The binder covers a patch on D,D-heptose 1,7-bisphosphate phosphatase from Butyrivibrio made of a short helix and neighbouring loops, with nonpolar side chains and exposed backbone bordered by charges. Every structure and outcome here is computed, not measured in a laboratory.

Target: MNRVVFLDRDGTINVDKNYVHSVEQFEYEKGAVEGMRLLNDAGLKIIIVTNQSGIARGYFTEEEYVDFNNWIVDDLRSRNVEILDSYYCPHLPDADIIKYRVLCNCRKPATGLYWRAQKEHDIDMDNSFAVGDNLRDLYICNESNVKGYWITGDSQSEVSCGKGVHKCTSLYDAALQIRYMLEVHY

Starting binder, 66 residues in two helices: DEKEELSALLLKIQVEYEVLQDDYPELMAKLKKKGDEKKMKEESKLYEVMDKIYRAEIAELEKKLQ

A model of the two together, with the target as the first chain:
């Protein structure tokens, strides 16, 4: 079974610039590459899980998203970061494009992409993690023993975290906390 | 055990509130583009009510988890 870290993309791996879909728009969050490398070095596989409603809105096509994701994966590999797989939701309940106007089970906070990844990659959810800058990225923590890391800024801020969710300041900080947890619990 | 259930409920409510906070500005922008000022006023009032309800519920759950 694989132990993984489920990562949100926009606002976690890359700077969120609203509907980022091209190389020209793409900028890594500070410390994100280093954080992902730490996760790989700790023996964790990385899976991207992202909402891409820009597809439903007609801002770019699924094919454009796939080509862009392939570029991201290749760029990360050149930086010694391995992405096991990437999962995305192209839907929006009130989409203008009828093909994507779907009440799906894959748009976060719905957890369908996580369970699909679990089945396809034989994931040990009990020993896996999720990182995101939105609480919807962590709702999987209510349906499993996945441990969540919510990027909120200063870790000393007032804490009100639900089941299995920890606050952190960045993907790099999340990676450090996960490594510490693996050392303490292993 | 009761704390586990309350903690799961807290996360659920926090996620619902987050979704509301993200969806509202987009709805308002869409209505403004259509020029539907009556609907804008209705949605703004509903948002204010829902915001207060979510804040109160979250605070109560946090208190119970202390």
């Amino acid at each position: 079974m694989n132990r993984v870290v489920f990562l949100d993309r926009d606002g976690t791996i890359n700077v969120d610039k609203n509907y980022v879909h091209s190389v020209e728009q793409f900028e890594y969050e500070k410390g994100a590459v280093e954080g992902m490398r730490l996760l790989n070095d700790a023996g964790l596989k990385i899976i991207i899980v992202t909402n891409q409603s820009g597809i439903a809105r007609g801002y770019f096509t699924e094919e454009e998203y796939v080509d862009f994701n392939n570029w991201i994966v290749d760029d990360l590999r050149s930086r010694n970061v391995e992405i096991l797989d990437s999962y995305y939701c192209p839907h929006l309940p009130d989409a203008d494009i009828i093909k994507y106007r779907v009440l799906c089970n894959c748009r976060k906070p719905a957890t369908g992409l996580y369970w699909r990844a679990q089945k396809e990659h034989d994931i040990d959810m009990d020993n896996s993690f999720a990182v995101g800058d939105n609480l919807r990225d962590l709702y999987i923590c209510n349906e499993s023993n996945v441990k969540g890391y919510w990027i909120t800024g200063d870790s000393q801020s007032e804490v009100s975290c639900g089941k299995g969710v920890h606050k952190c300041t960045s993907l790099y900080d999340a990676a450090l906390q996960i490594r510490y947890m693996l050392e303490v619990h292993y | 055990d009761e704390k586990e259930e309350l903690s799961a409920l807290l996360l659920k409510i926090q996620v619902e509130y987050e979704v509301l906070q993200d969806d509202y500005p987009e709805l308002m922008a869409k209505l403004k583009k259509k020029g539907d000022e009556k609907k804008m006023k209705e949605e703004s009032k509903l948002y204010e009510v829902m915001d207060k309800i979510y804040r109160a519920e979250i605070a109560e759950l946090e208190k119970k988890l202390q």

Below, R57 and all residues numbered above 66 belong to the target. The rest belong to the binder and lie in its first helix unless noted.

## Candidate 1

E4 grazes K163, L10 rests on G162, L11 nestles against N142, G162 and V165, and E26 forms a salt bridge with R57. How does E4->R/L10->F/L11->D/E26->D fare against the starting design?

Far worse in the prediction, with no reliable placement on the target. Burying a charge at position 11 is a plausible cause, though the four mutations cannot be separated.

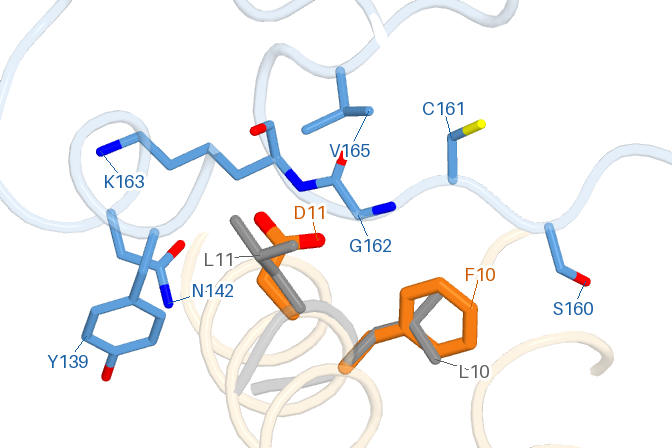
L11->D and L10->F overlaid on the earlier pose near N142, G162 and V165, with old side chains gray, new ones orange and target residues blue. Each close-up shows one of several predicted models, with close polar atoms joined by dashes; the text follows the consensus of the predictions, so the two can differ.

## Candidate 2

V15 sits among P109, L135, R136 and Y139. Does V15->Y tighten or loosen the modelled complex?

It loosens it greatly, leaving no trustworthy pose. A space that suits compact valine probably cannot hold an aromatic ring.

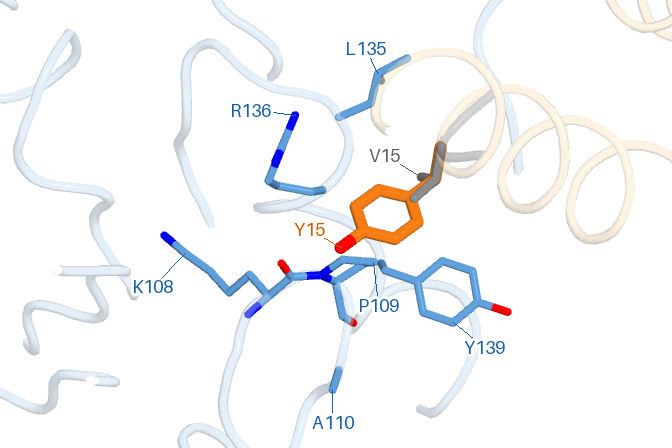
V15->Y overlaid on the earlier pose near P109, L135, R136 and Y139.

## Candidate 3

S7 lies against K163 and hydrogen-bonds to its backbone. What does S7->E do for binding?

It improves predicted binding and is carried forward. E7 keeps the backbone-to-backbone bond with K163 and also touches G162, while E4 settles against K163. The longer side chain may cover this loop better, and its charge may suit the nearby lysine, although E7 forms no salt bridge.

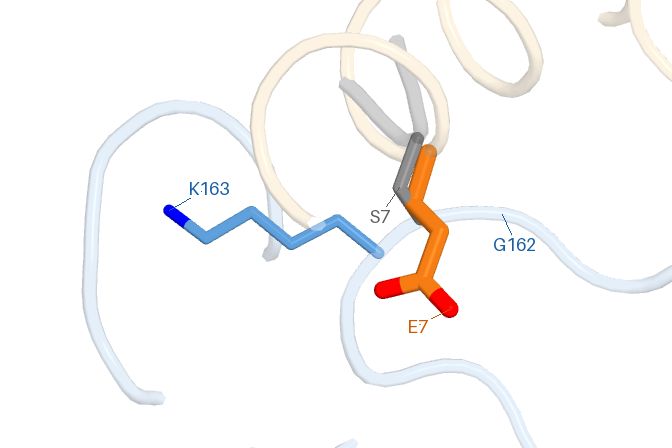
S7->E beside G162 and K163.

## Candidate 4

Q14 touches L135 and bonds to the S160 backbone. In the second helix, E62 also bonds to that backbone, while R55 and K64 make no lasting contact. Should we expect Q14->R/R55->K/E62->R/K64->L to improve on the best design so far?

No meaningful change is expected, and the mutations are dropped. R14 keeps L135 and reaches W150, but both side-chain bonds to S160 disappear, and E7 leaves G162. Gains and losses may cancel.

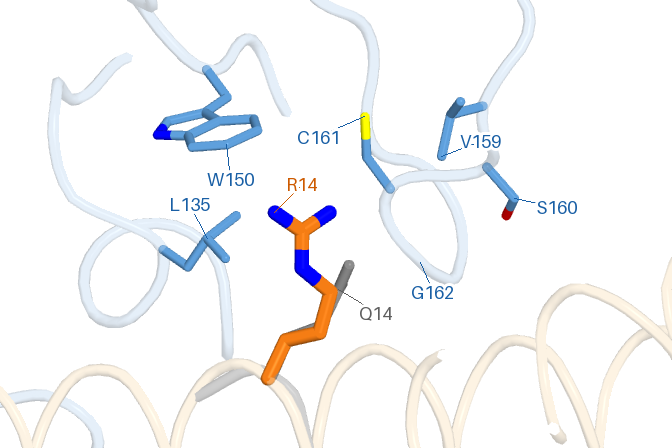
Q14->R near L135, W150 and S160.

## Candidate 5

E7 holds the G162–K163 loop, V15 sits between P109 and the target helix, and D22 and K30 pair with R136 and D94. How does E7->Q/V15->M/D22->N/K30->R compare with the best design so far?

It is predicted to fare far worse. The binder shifts: Q7 loses the loop, M15 retains only Y139, N22 merely brushes L135, and R30 bonds to D133 and N134 instead. An overlong side chain at 15 and two lost negative charges could each contribute.

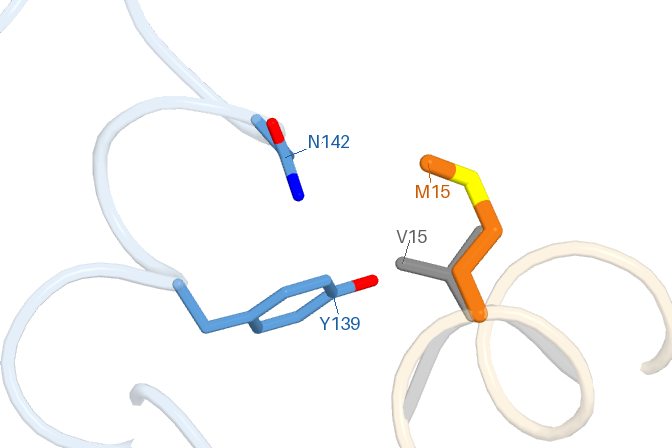
V15->M near Y139 and N142, with the old binder overlaid on the new pose.

## Candidate 6

L10 rests on S160 and G162, and L11 on Y139, N142 and V165. E18 bonds to the backbone of L135 and R136 and pairs with the R136 side chain, while K30 pairs with D94. Does L10->F/L11->Y/E18->D/K30->L tighten or loosen the complex?

The modelled complex loosens drastically, and no dependable pose emerges. Two rings may crowd the interface, and the shorter aspartate may fall short of E18's partners.

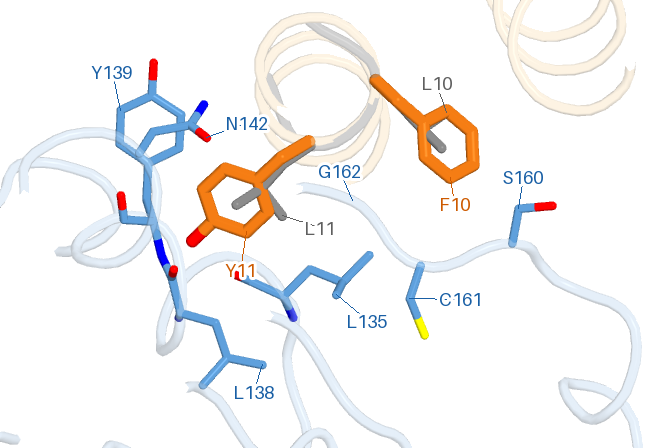
L11->Y and L10->F overlaid on the earlier pose near Y139, N142 and G162.

## Candidate 7

L11 fits against Y139, N142 and V165. What does L11->F alone do for binding?

It severely impairs predicted binding. F11 touches L135, L138, Y139, N142 and G162, but E7 and A8 lose contact with K163. The ring seems to pry the helix off that loop, so touching more residues need not mean fitting better.

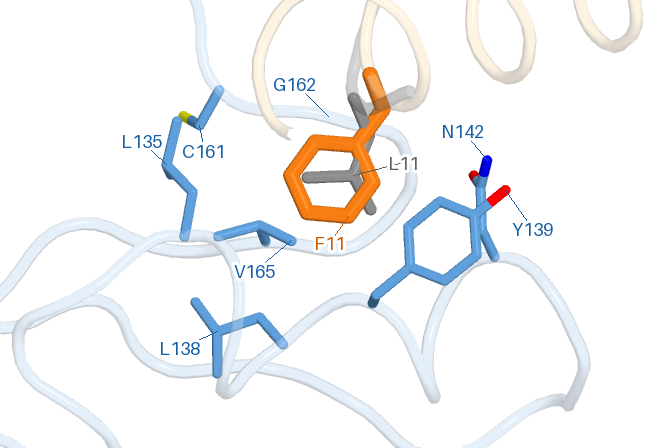
L11->F among L135, L138, Y139, N142 and G162.

## Candidate 8

E7 holds the K163 loop, L11 meets Y139, N142 and V165, V19 touches P109, and D22 pairs with R136. If we introduce E7->A/L11->T/V19->A/D22->S, should the binder improve?

No, expect a decline. The binder adopts another pose, in which none of the four new residues keeps a stable contact. Shrinking them together probably removes too much of what positions the helix.

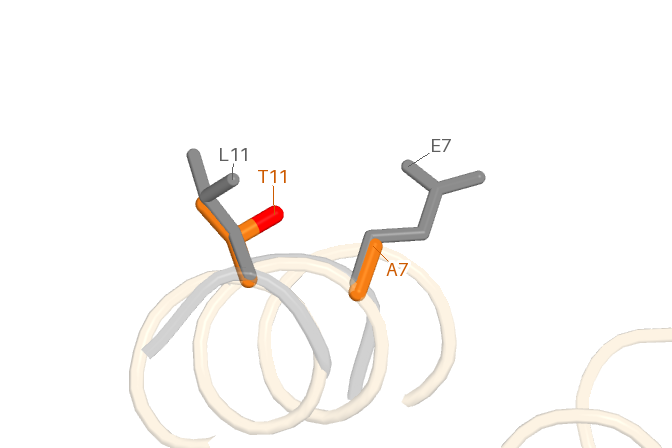
L11->T and E7->A, with the old binder overlaid on the new pose.

## Candidate 9

E62, in the second helix, lies against S160 and bonds to its backbone. How does E62->Q fare against the best design so far?

About equally in the prediction, so it is not kept. Q62 preserves the bond and touches V159. Nearby, L10 and Q14 gain C161, while Q14 loses its S160 bond. A charge at 62 appears unnecessary.

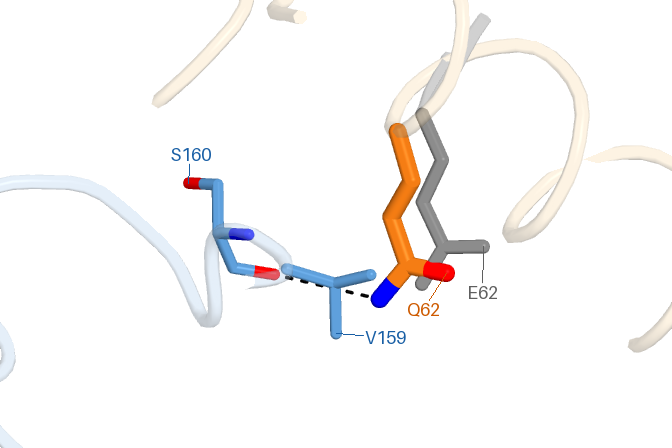
E62->Q beside V159 and S160.

## Candidate 10

E26 forms a salt bridge with R57. Does E26->D alone tighten or loosen the modelled complex?

It loosens it. D26 still pairs with R57, so the contacts do not explain the decline.

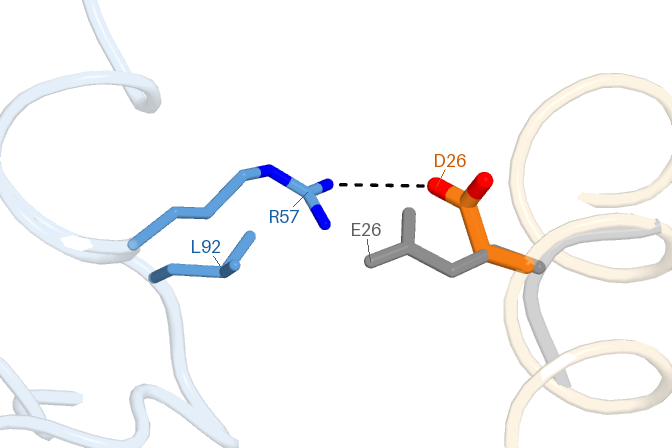
E26->D near R57 and L92.

## Candidate 11

Q14 touches L135 and bonds to the S160 backbone, as E62 does from the second helix. P25 has no lasting contact, and E26 pairs with R57. What does Q14->K/P25->G/E26->D/E62->Q do for binding?

Predicted binding improves, and all four mutations are carried forward. K14 lies along L135 and C161 and forms a salt bridge with E158. G25 stays off the target, D26 and Q62 keep their bonds, E7 gains a hydrogen bond to S160, and the terminal Q66 reaches V159.

Since E26->D alone hurt and E62->Q alone was neutral, the new charge pair is an attractive explanation. However, replacing proline may also change the helix, and neither effect is isolated.

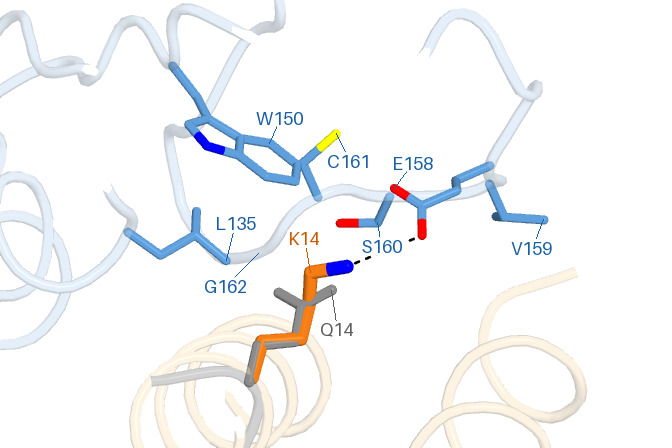
Q14->K near L135, E158 and C161.

## Candidate 12

V19 touches only P109. Should we expect V19->A to improve the binder?

No, expect a steep decline. A19 no longer reaches P109, the binder shifts, and the distant E4–K163 and E7–S160 bonds break. This small nonpolar contact seems to steady the whole helix.

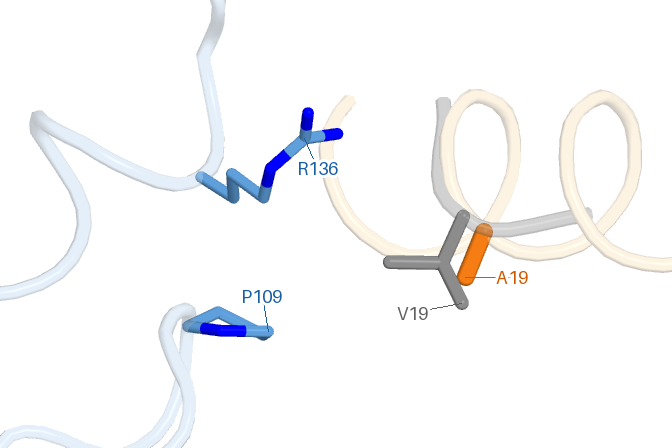
V19->A near P109 and R136.

## Candidate 13

K34 makes no lasting contact with the target. How does K34->R compare with the best design so far?

The two are predicted to fare about equally, and K34 stays. R34 keeps the charge and likewise remains off the interface.

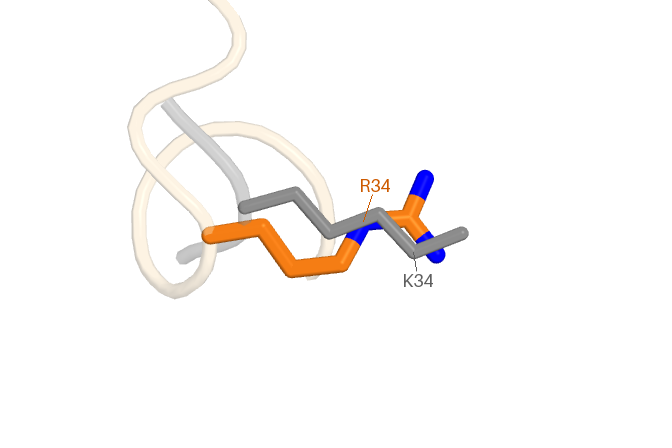
K34->R, with no target residue close enough to draw.

## Candidate 14

K30 pairs with D94. Does K30->A tighten or loosen the complex?

Neither, to any meaningful degree in the model, and it is not adopted. The salt bridge vanishes, while L65 in the second helix picks up V159. This outlying charge pair probably contributes little.

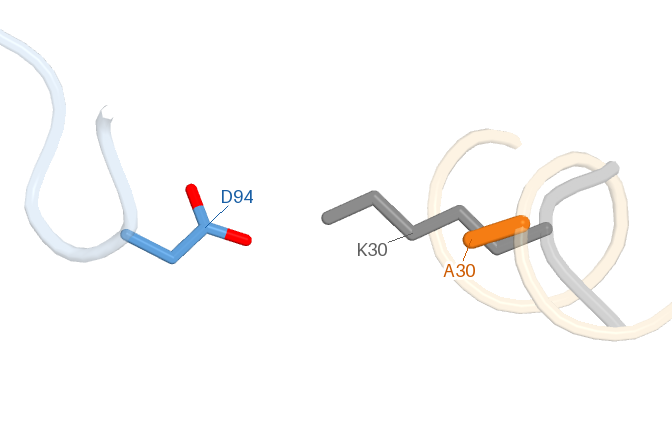
K30->A near D94.

## Candidate 15

A8 touches K163 and bonds through its backbone to N142. What does A8->V do for binding?

It has no clear predicted effect, so A8 stays. V8 keeps both contacts and leans on N142, and L65 reaches V159, but E4 loses its salt bridge with K163. The trade may be even.

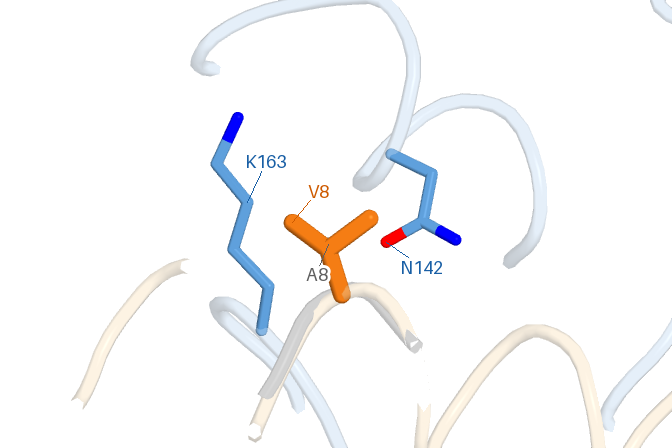
A8->V beside N142 and K163.

## The resulting design

The best design overall is candidate 11, carrying S7->E/Q14->K/P25->G/E26->D/E62->Q. It is predicted to bind far better than the start, with a confidently modelled interface.

Final binder: DEKEELEALLLKIKVEYEVLQDDYGDLMAKLKKKGDEKKMKEESKLYEVMDKIYRAEIAELQKKLQ

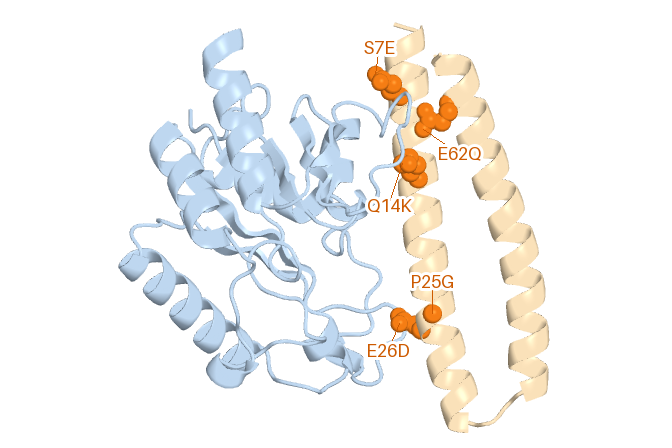
The final complex, with the target pale blue, the binder pale orange and the changed side chains as orange spheres.

## What this target wants

The predictions favor a first helix with closely fitted aliphatic side chains: L11 against Y139, N142 and V165, V15 between P109 and the target helix, and V19 on P109. Avoid aromatic rings at 11 or 15, and avoid trimming 19 to alanine.

Around this core, they favor glutamate at 7 on the S160–K163 loop. The best model also pairs K14 with E158, and E18 and D22 with R136, though these positions were changed only in groups. At 26, glutamate beats aspartate when compared alone, despite the final sequence. The edges look more forgiving, accepting valine at 8, alanine at 30, arginine at 34 and glutamine at 62.